Substitutions in an antibody Fv modelled against a Pyrobaculum thiamine-binding protein domain

Target sequence: MDRVVSISVSTPYLVEVIYRRIVGELRSLGKEVEVHVEGNTISLPLIEGVVETVWRVIKTSPSAVFTSIDIK

Starting Fv, heavy and light variable domains: VH: QVQLKESGPGLVAPSQSLSITCTVSGLPLSGSHMNWVRQPPGKGLEWLGMIGFLGMEVYNSTLKSRLSISKDNSKSQIFLKMNSLQTIDDARYYCVRMVGDHLTLDYWGQGTLVTVSA VL: QAVVTQESALTTSPGETVTLTCRSSTGAENSRILVNWVQEKPDHLFTGLIGAENKRTPGVPARFSGSLIGDKAALTITGAQTEDEAIYFCALPYGDRVVFGGGTKLTVL

In silico complex, binder last:
């Protein structure tokens, strides 16, 4: 089973904003990765370079206080 | 060049439903969160809810049971439906664009006045 | 139950620097970075000035800036002009909703 990076967003208002930031950053690095949104959860595959990108987007953003990241 | 225009009924009988349409021109709805905000006469602003660019609907929990927000991207229209209106719902109703990059409530319509007659 | 507090009114003069503040009653200090500042002019003319992370909306004059001061979000007008006379609302996220402050009426004399 392939593992995923799971991002839980405590403020529903921010879910699609964080989605866009992740997708935009991955695209700027030339990575084509499926990013899925279900409810308040954003998920994407655990592959090299993707985890680092997600961490950078989330941890350097003031919005980090509204997120939690888990690898499943 | 960007214009948000609300169109609503003006006058609504008590206990009836409100439907307002916001027509957007000069910008695409893709990449935008669209919000509904109201201002009762002589009072401050109250956020009603939003619909995101992926279609996620978020509602003010105090009003959630009475609200429905939807959109039609092909017509560049956003819709607000509110049930069981009472005089406390008298307000000017605005559609408001929020650009996703920095959550900016940048473009506001002129608003449409809704009065609930007794 | 969440209350967002703003000064009800402030008076300044052309050329002066004035700061408006916005504070949540729940004390969620980190939510301040998501603050929005909105200007209302007659008749019901609303314009977004500042968005999250204190980013100024394109086209908004540089004299408007956002910052975080203590437990508050702040809007500063550096070198106020007479056309800045308006009502200024802040908005903060709270749970699954957005809450507006009561608005500050700024008078420029």
């Amino acid at each position: 089973m392939d593992r995923v990076v799971s991002i839980s967003v405590s403020t529903p208002y921010l879910v699609e904003v964080i989605y866009r930031r992740i997708v935009g950053e991955l695209r700027s690095l030339g990575k084509e990765v499926e990013v899925h949104v279900e409810g308040n959860t954003i998920s994407l595959p655990l592959i090299e370079g993707v985890v680092e990108t997600v961490w950078r987007v989330i941890k350097t953003s003031p919005s980090a206080v509204f997120t939690s990241i888990d690898i499943k | 060049q960007v214009q948000l225009k609300e169109s609503g009924p003006g006058l609504v009988a008590p206990s009836q439903s409100l439907s307002i349409t916001c027509t957007v021109s000069g910008l695409p709805l893709s990449g935008s969160h669209m919000n509904w905000v109201r201002q009762p006469p002589g009072k401050g602003l109250e956020w009603l809810g939003m619909i995101g660019f992926l279609g996620m609907e978020v509602y003010n929990s105090t009003l959630k049971s009475r609200l429905s927000i939807s959109k039609d991207n092909s017509k560049s229209q956003i819709f607000l439906k509110m049930n069981s209106l009472q005089t406390i719902d008298d307000a000017r109703y605005y559609c408001v664009r929020m650009v996703g990059d920095h959550l900016t409530l940048d473009y506001w319509g002129q608003g449409t006045l809704v009065t609930v007659s007794a | 139950q969440a209350v967002v507090t703003q000064e009800s009114a402030l008076t300044t003069s052309p050329g002066e620097t004035v700061t408006l503040t916005c504070r949540s009653s729940t004390g969620a200090e980190n939510s301040r970075i998501l603050v929005n500042w909105v200007q209302e002019k007659p008749d019901h003319l609303f314009t977004g000035l500042i968005g999250a992370e204190n980013k100024r909306t394109p086209g908004v004059p540089a004299r408007f800036s956002g910052s975080l001061i203590g437990d508050k979000a702040a809007l500063t007008i550096t070198g106020a002009q007479t056309e800045d006379e308006a009502i200024y609302f802040c908005a903060l996220p709270y749970g699954d909703r957005v809450v507006f402050g009561g608005g500050t009426k700024l008078t420029v004399l």

The target was a thiamine-binding protein domain-containing protein from Pyrobaculum, possibly a single domain of it. The site centered on the helix spanning target P12 to R21, with a second helical patch at P62 to F66 and adjoining loops. In the starting model, the heavy chain lay along target E16, V17, Y19 and R20, the light chain covered P62, V65 and F66, and both reached P12, Y13 and L14. Residues were numbered sequentially along each chain, without an antibody numbering scheme.

All structures and binding effects described here were computed, and none was measured. At each step, a script made substitutions in the working design, the best one so far, and the variant was compared with it.

In step 1, heavy G31D was predicted to bind more tightly. The glycine, in CDR-H1, had made a backbone hydrogen bond to target R20, whereas the aspartate only grazed that residue. Heavy M98 also lost its packing against target Y13, and light D96 against target P12. The contacts therefore did not explain the gain, although a negative charge near the arginine may have helped. The substitution was carried forward.

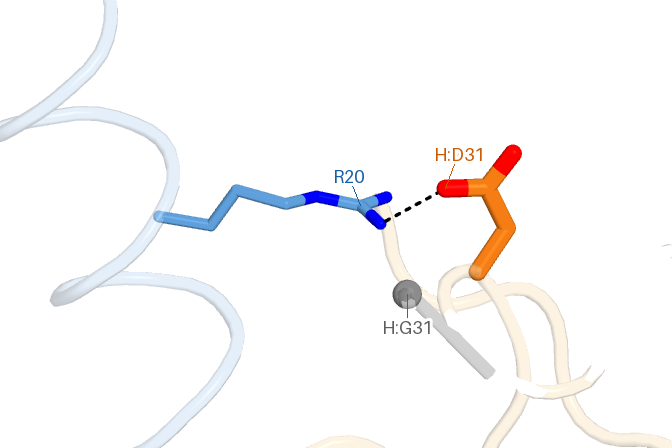
Heavy G31D beside target R20, with the old side chain in gray, the new one in orange and the target in blue. Each close-up shows one of several predicted models, with close polar atoms joined by dashes; the text follows the consensus of the predictions, so the two can differ.

Step 2 combined heavy S30W + G55R + L103W with light R97Y and was computed to be unfavorable. Heavy W30 lost the serine's slight contact with target R20. Heavy R55 and light Y97 no longer made the backbone hydrogen bonds to target E16 and Y13, respectively. Heavy W103 still packed against target Y13 and L14, and light E53 gained a salt bridge to target R21. The lost hydrogen bonds may have outweighed that gain, but no single substitution could be blamed. The working design was retained.

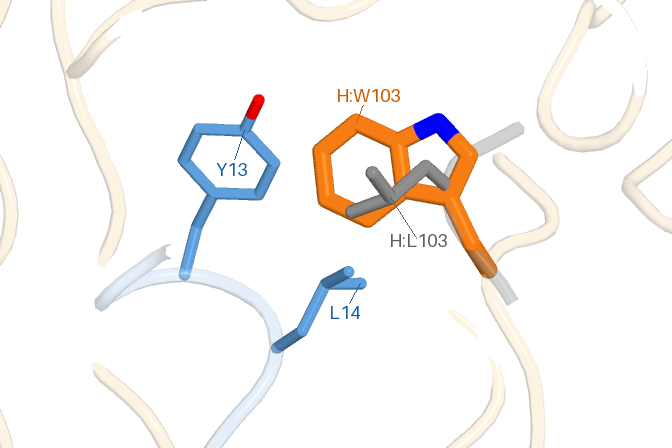
Heavy L103W with target Y13 and L14.

Light L34F, in step 3, left predicted binding about the same. In CDR-L1, the leucine had packed against target P62 and F66, while the phenylalanine kept only F66. Heavy D101 also lost its backbone hydrogen bond to target R21. The larger ring appeared to be tolerated at this hydrophobic patch without adding anything, and it was not adopted.

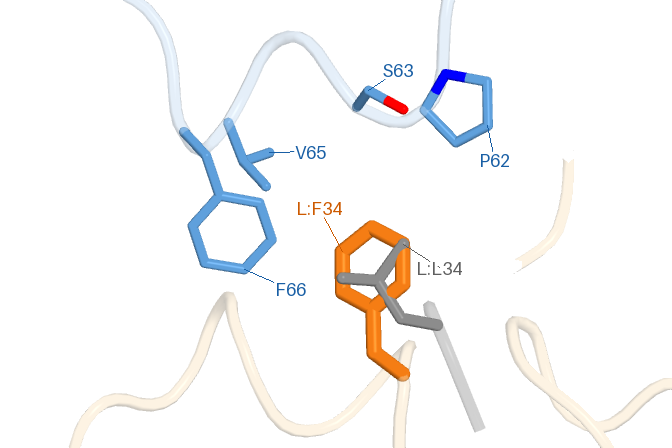
Light L34F with target P62, S63, V65 and F66.

In step 4, heavy G55S was computed to be neutral. The backbone hydrogen bond from this CDR-H2 position to target E16 gave way to a marginal contact. Neighboring residues also engaged E16, which may explain why the loss mattered little. The glycine stayed in the working design.

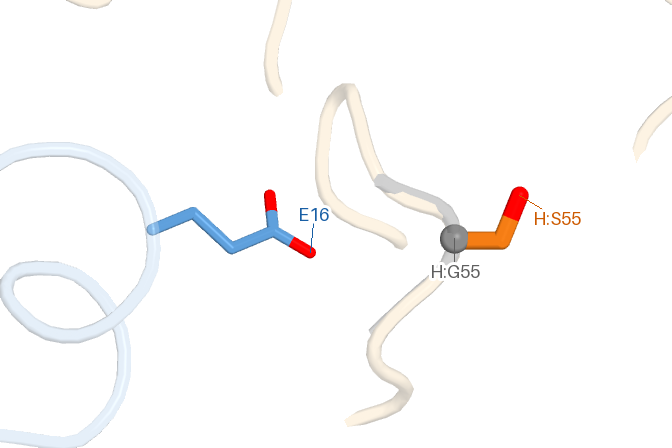
Heavy G55S next to target E16.

The variant of step 5, heavy G52Y, was predicted to bind far more weakly and was discarded. The glycine had only brushed target E16, yet with tyrosine the complex could not be modelled reliably. Position 52 immediately preceded the CDR-H2 residues that held E16, so a large ring may have crowded the helix or distorted the loop. A residue with almost no contact could evidently still be hard to replace.

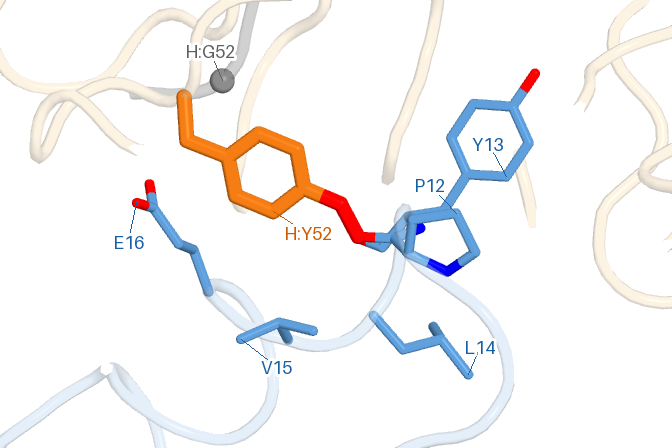
Heavy G52Y with target P12, Y13, L14, V15 and E16.

Step 6 introduced light P93L, which was computed to be favorable. Both proline and leucine packed against target Y13, but further along CDR-L3, light G95 gained a backbone hydrogen bond to target T11 and light D96 regained its packing against target P12. Removing the proline's backbone constraint may have let the loop settle closer while keeping a hydrophobic partner for the tyrosine. This variant became the working design.

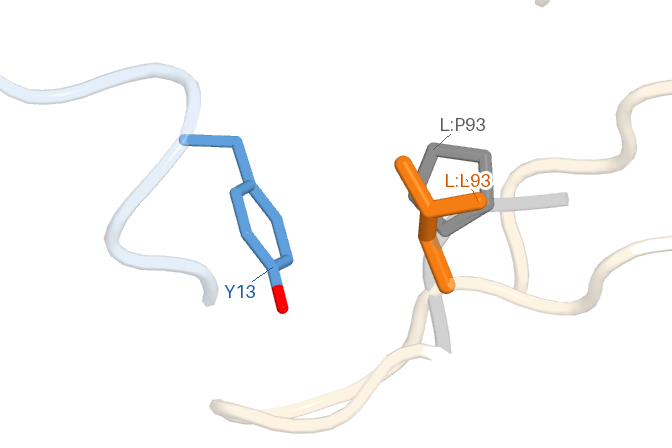
Light P93L beside target Y13.

Heavy V58E + L103N with light R32S + L93I, in step 7, was predicted to bind much more weakly. Heavy V58 had packed against target P12, heavy L103 against target Y13 and L14, and light L93 against target Y13, while light R32 had hydrogen-bonded to the backbone of target V65. No dependable arrangement emerged for the variant, which was dropped. Placing a charge and an amide against nonpolar surfaces was a plausible cause, though the substitutions were not separated.

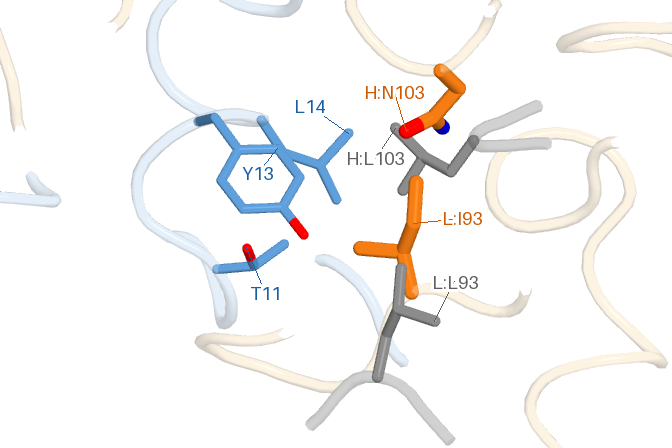
Heavy L103N and light L93I with target T11, Y13 and L14.

In step 8, heavy G100A + L103I was predicted to bind more tightly. Both positions lay in CDR-H3 and kept their contacts, with A100 just reaching target V17 and I103 packing against target Y13 and L14. Heavy M98 regained contact with Y13 as heavy W47 lost it. Alanine and the beta-branched isoleucine both restrict backbone motion and may have steadied the loop, but neither could be credited alone. Both were carried forward.

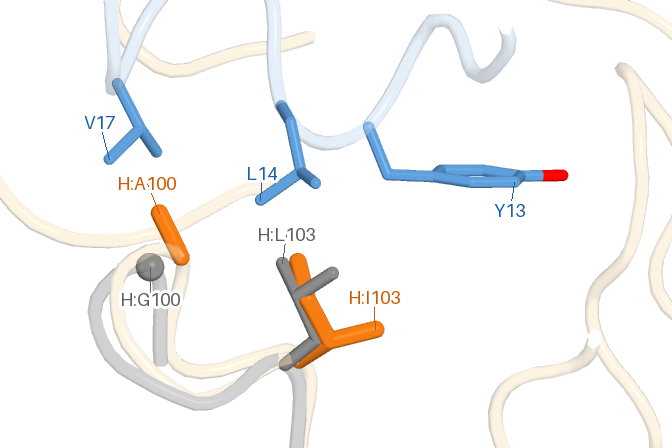
Heavy L103I and G100A with target Y13, L14 and V17.

Predicted binding was essentially unchanged by light E53F in step 9. The glutamate, in CDR-L2, had hydrogen-bonded to target S61 and packed against S61 and P62. The phenylalanine packed against target P62 and F66 instead. A polar interaction thus seemed to have been traded for a hydrophobic one of similar value, and the working design was left as it was.

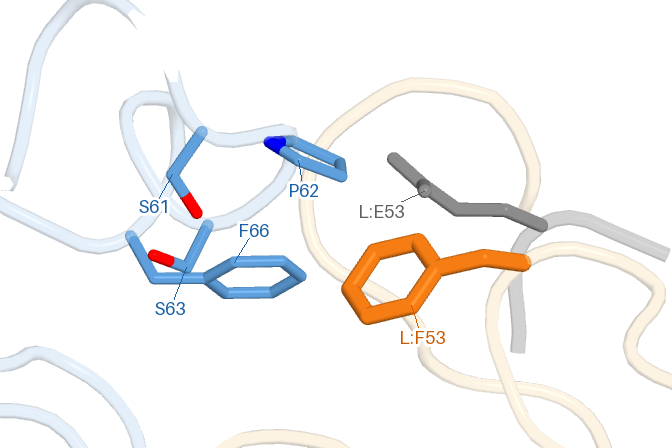
Light E53F with target S61, P62, S63 and F66.

Step 10, heavy G52A + I103Y, was computed to be strongly unfavorable and was rejected. Heavy G52 had lain at the edge of target E16 and heavy I103 against target Y13 and L14, but the variant could not be placed with confidence. Even a methyl group may have been too much at position 52, or the tyrosine may have fitted poorly at 103. The pair did not distinguish these possibilities.

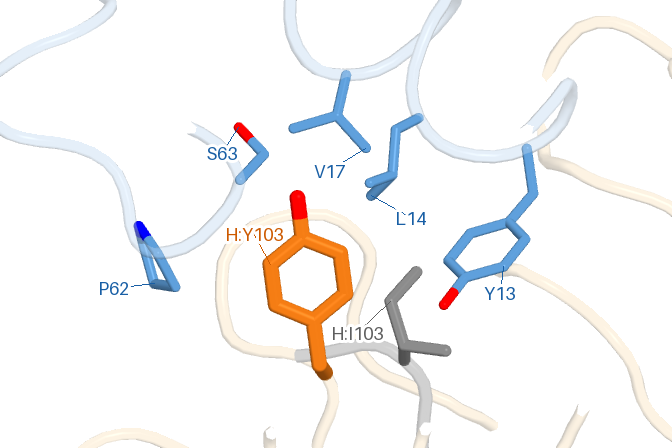
Heavy I103Y with target Y13, L14, V17, P62 and S63.

For heavy H33N + L54F, in step 11, much weaker binding was predicted. Heavy H33 had packed against target Y13 and hydrogen-bonded to its backbone, whereas the asparagine made both kinds of contact with target E16. Heavy F54 kept the leucine's packing against target E16 and Y19 and reached V37, but lost the backbone hydrogen bond to E16. The Fv shifted, so that heavy M56, heavy I103 and light R32 gained contacts with target N40, V17 and F66, respectively. Meanwhile, heavy S30 lost its hydrogen bond to target R20, and heavy F53 left target V17 and R20. The new contacts apparently did not compensate for the disturbed hold on the helix, and the pair was not kept.

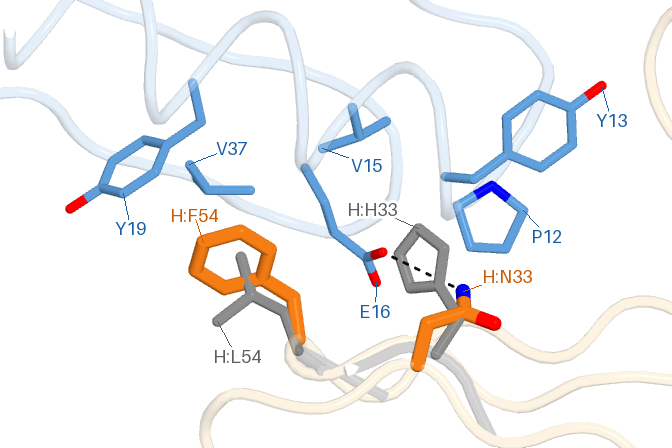
Heavy L54F and H33N with target P12, Y13, V15, E16, Y19 and V37, the old binder being laid onto the new pose.

In step 12, heavy L54R + D101E with light L93M + D96K was predicted to bind more weakly. Heavy R54, light M93 and light K96 preserved their predecessors' contacts. However, heavy D101 had formed salt bridges with target R20 and R21, and the longer glutamate kept only R21. Light G95 also lost its hydrogen bond to target T11. These losses may have accounted for the decline, and the variant was set aside.

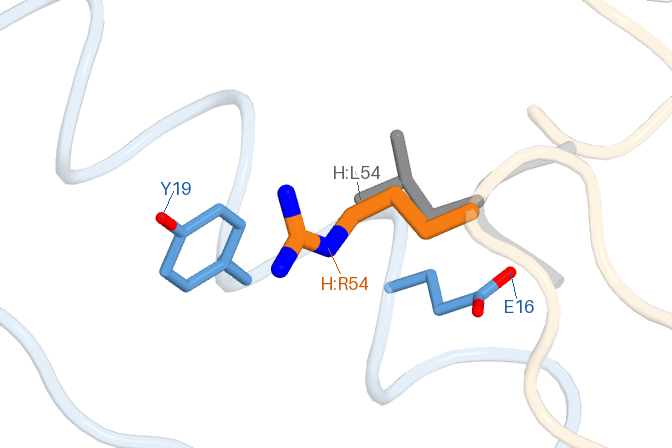
Heavy L54R with target E16 and Y19.

Heavy S30N + G52I + G55D + M56Q was computed to be highly unfavorable in step 13. Heavy S30 had made a backbone hydrogen bond to target R20, and heavy G55 and M56 had done so with target E16. The methionine had also packed against target P12, V15 and E16. With no reliable model of the variant, the cause could only be inferred. Bulk at position 52, an acid near E16 and a more polar residue at 56 were all candidates. None was retained.

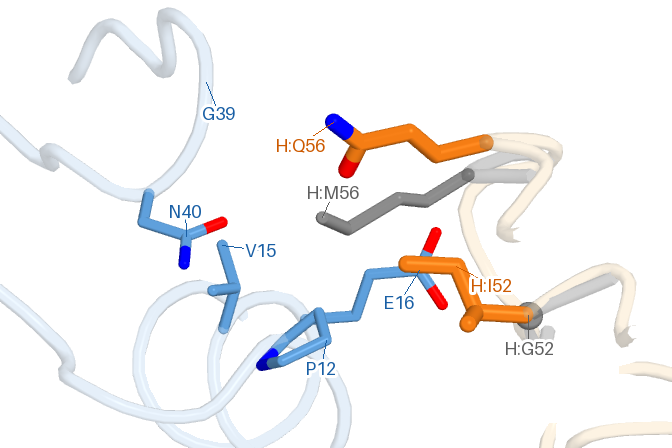
Heavy M56Q and G52I with target P12, V15, E16, G39 and N40, the variant being laid onto the earlier design's pose.

Step 14 joined heavy G52N to light E53I + G95R + V98S, and the variant was predicted to bind far more weakly. The replaced light residues had supplied hydrogen bonds to target S61 and T11 and packing against target Y13, respectively. The variant found no well-defined position on the target and was discarded. Replacing heavy G52 could have been sufficient, as tyrosine there had been, although the light substitutions may have contributed.

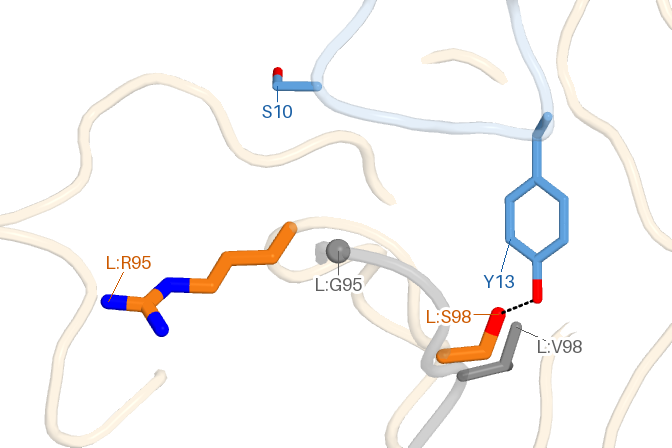
Light G95R and V98S with target S10 and Y13.

In step 15, heavy P28S + G55R with light E53F + V98A was computed to be favorable. Heavy position 28 made no consistent target contact before or after, and heavy R55 kept the backbone hydrogen bond to target E16, unlike in step 2. Light F53 gave up target S61 and packed against P62, S63 and F66. Light A98 made less contact with target Y13 than the valine had, while heavy W47 gained packing against Y13 and light L34 against Y13 and L14. Heavy D101 lost its salt bridge to target R21. The smaller alanine may have allowed repacking around Y13, but its effect was not isolated, and light E53F had been neutral alone. The whole set was carried forward.

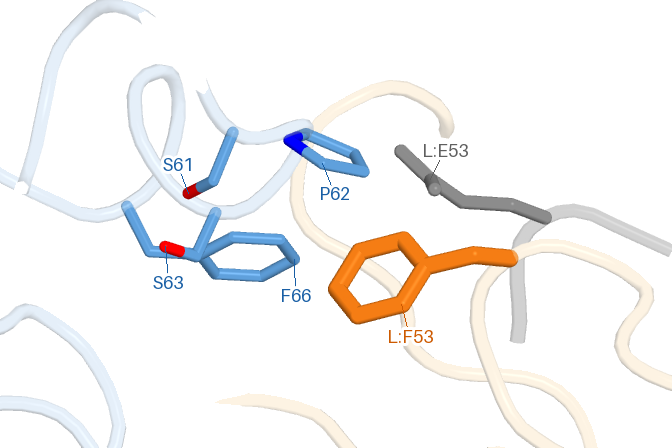
Light E53F with target S61, P62, S63 and F66.

Heavy L54F + M56E + D101Y with light D96L, in step 16, was predicted to bind much more weakly. Heavy L54 and M56 had packed along the helix and made backbone hydrogen bonds to target E16. Heavy D101 had been only loosely in contact with target V17 and R21, and light D96 had packed against target P12. The variant's placement was too uncertain to assign contacts. A glutamate at 56 could have repelled E16 and weakened the packing against P12 and V15, but this was not tested alone. The working design stood.

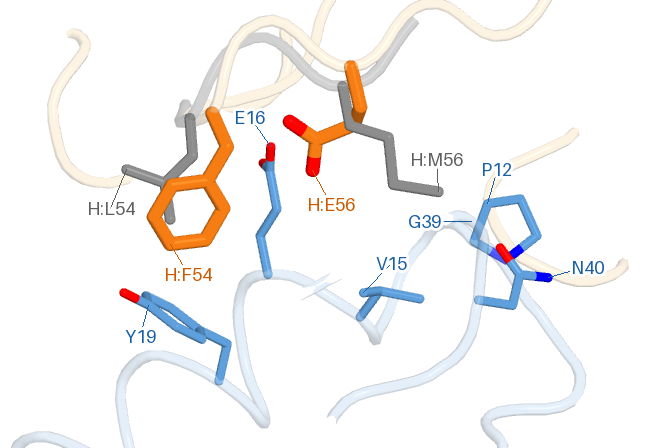
Heavy L54F and M56E with target P12, V15, E16, Y19, G39 and N40, the variant being laid onto the earlier design's pose.

The best design overall was that of step 15, carrying heavy P28S + G31D + G55R + G100A + L103I and light E53F + P93L + V98A. It was predicted to bind far more tightly than the starting Fv, with moderate confidence in the modelled interface.

Final sequence: VH: QVQLKESGPGLVAPSQSLSITCTVSGLSLSDSHMNWVRQPPGKGLEWLGMIGFLRMEVYNSTLKSRLSISKDNSKSQIFLKMNSLQTIDDARYYCVRMVADHITLDYWGQGTLVTVSA VL: QAVVTQESALTTSPGETVTLTCRSSTGAENSRILVNWVQEKPDHLFTGLIGAFNKRTPGVPARFSGSLIGDKAALTITGAQTEDEAIYFCALLYGDRAVFGGGTKLTVL

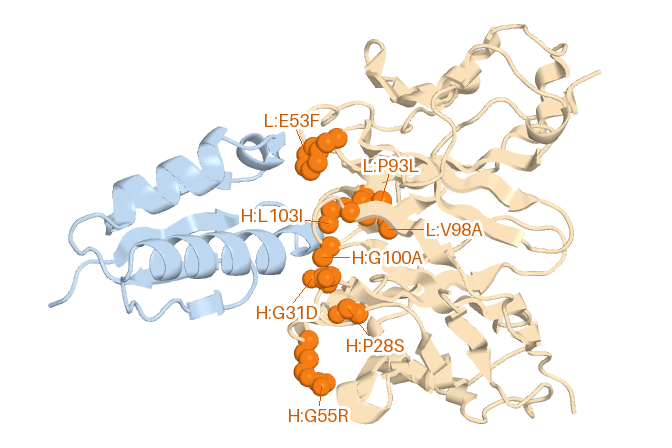
The whole final complex, with the target in pale blue, the binder in pale orange and side chains that differ from the start as orange spheres.

Taken together, the predictions favored a largely nonpolar enclosure for target Y13 and L14, formed by heavy W47, M50, M98 and I103 and light L34 and L93, with heavy H33 hydrogen-bonding to the Y13 backbone. Target E16 was held by backbone hydrogen bonds from heavy residues 53 to 56, with hydrophobic side chains at 53, 54 and 56 lying along the helix and glycine at 52. An acid suited heavy position 31, where it formed a salt bridge with target R20 in the final model. The patch at target P62 and F66 accepted either glutamate or phenylalanine at light position 53.

The predictions argued most clearly against replacing heavy G52, since every variant that did so fared far worse, although only tyrosine was tested alone. With less certainty, because they appeared only in combinations, they disfavored aromatic or polar residues at heavy 103, polar or acidic residues at heavy 56 and 58, phenylalanine at heavy 54 and replacement of heavy H33.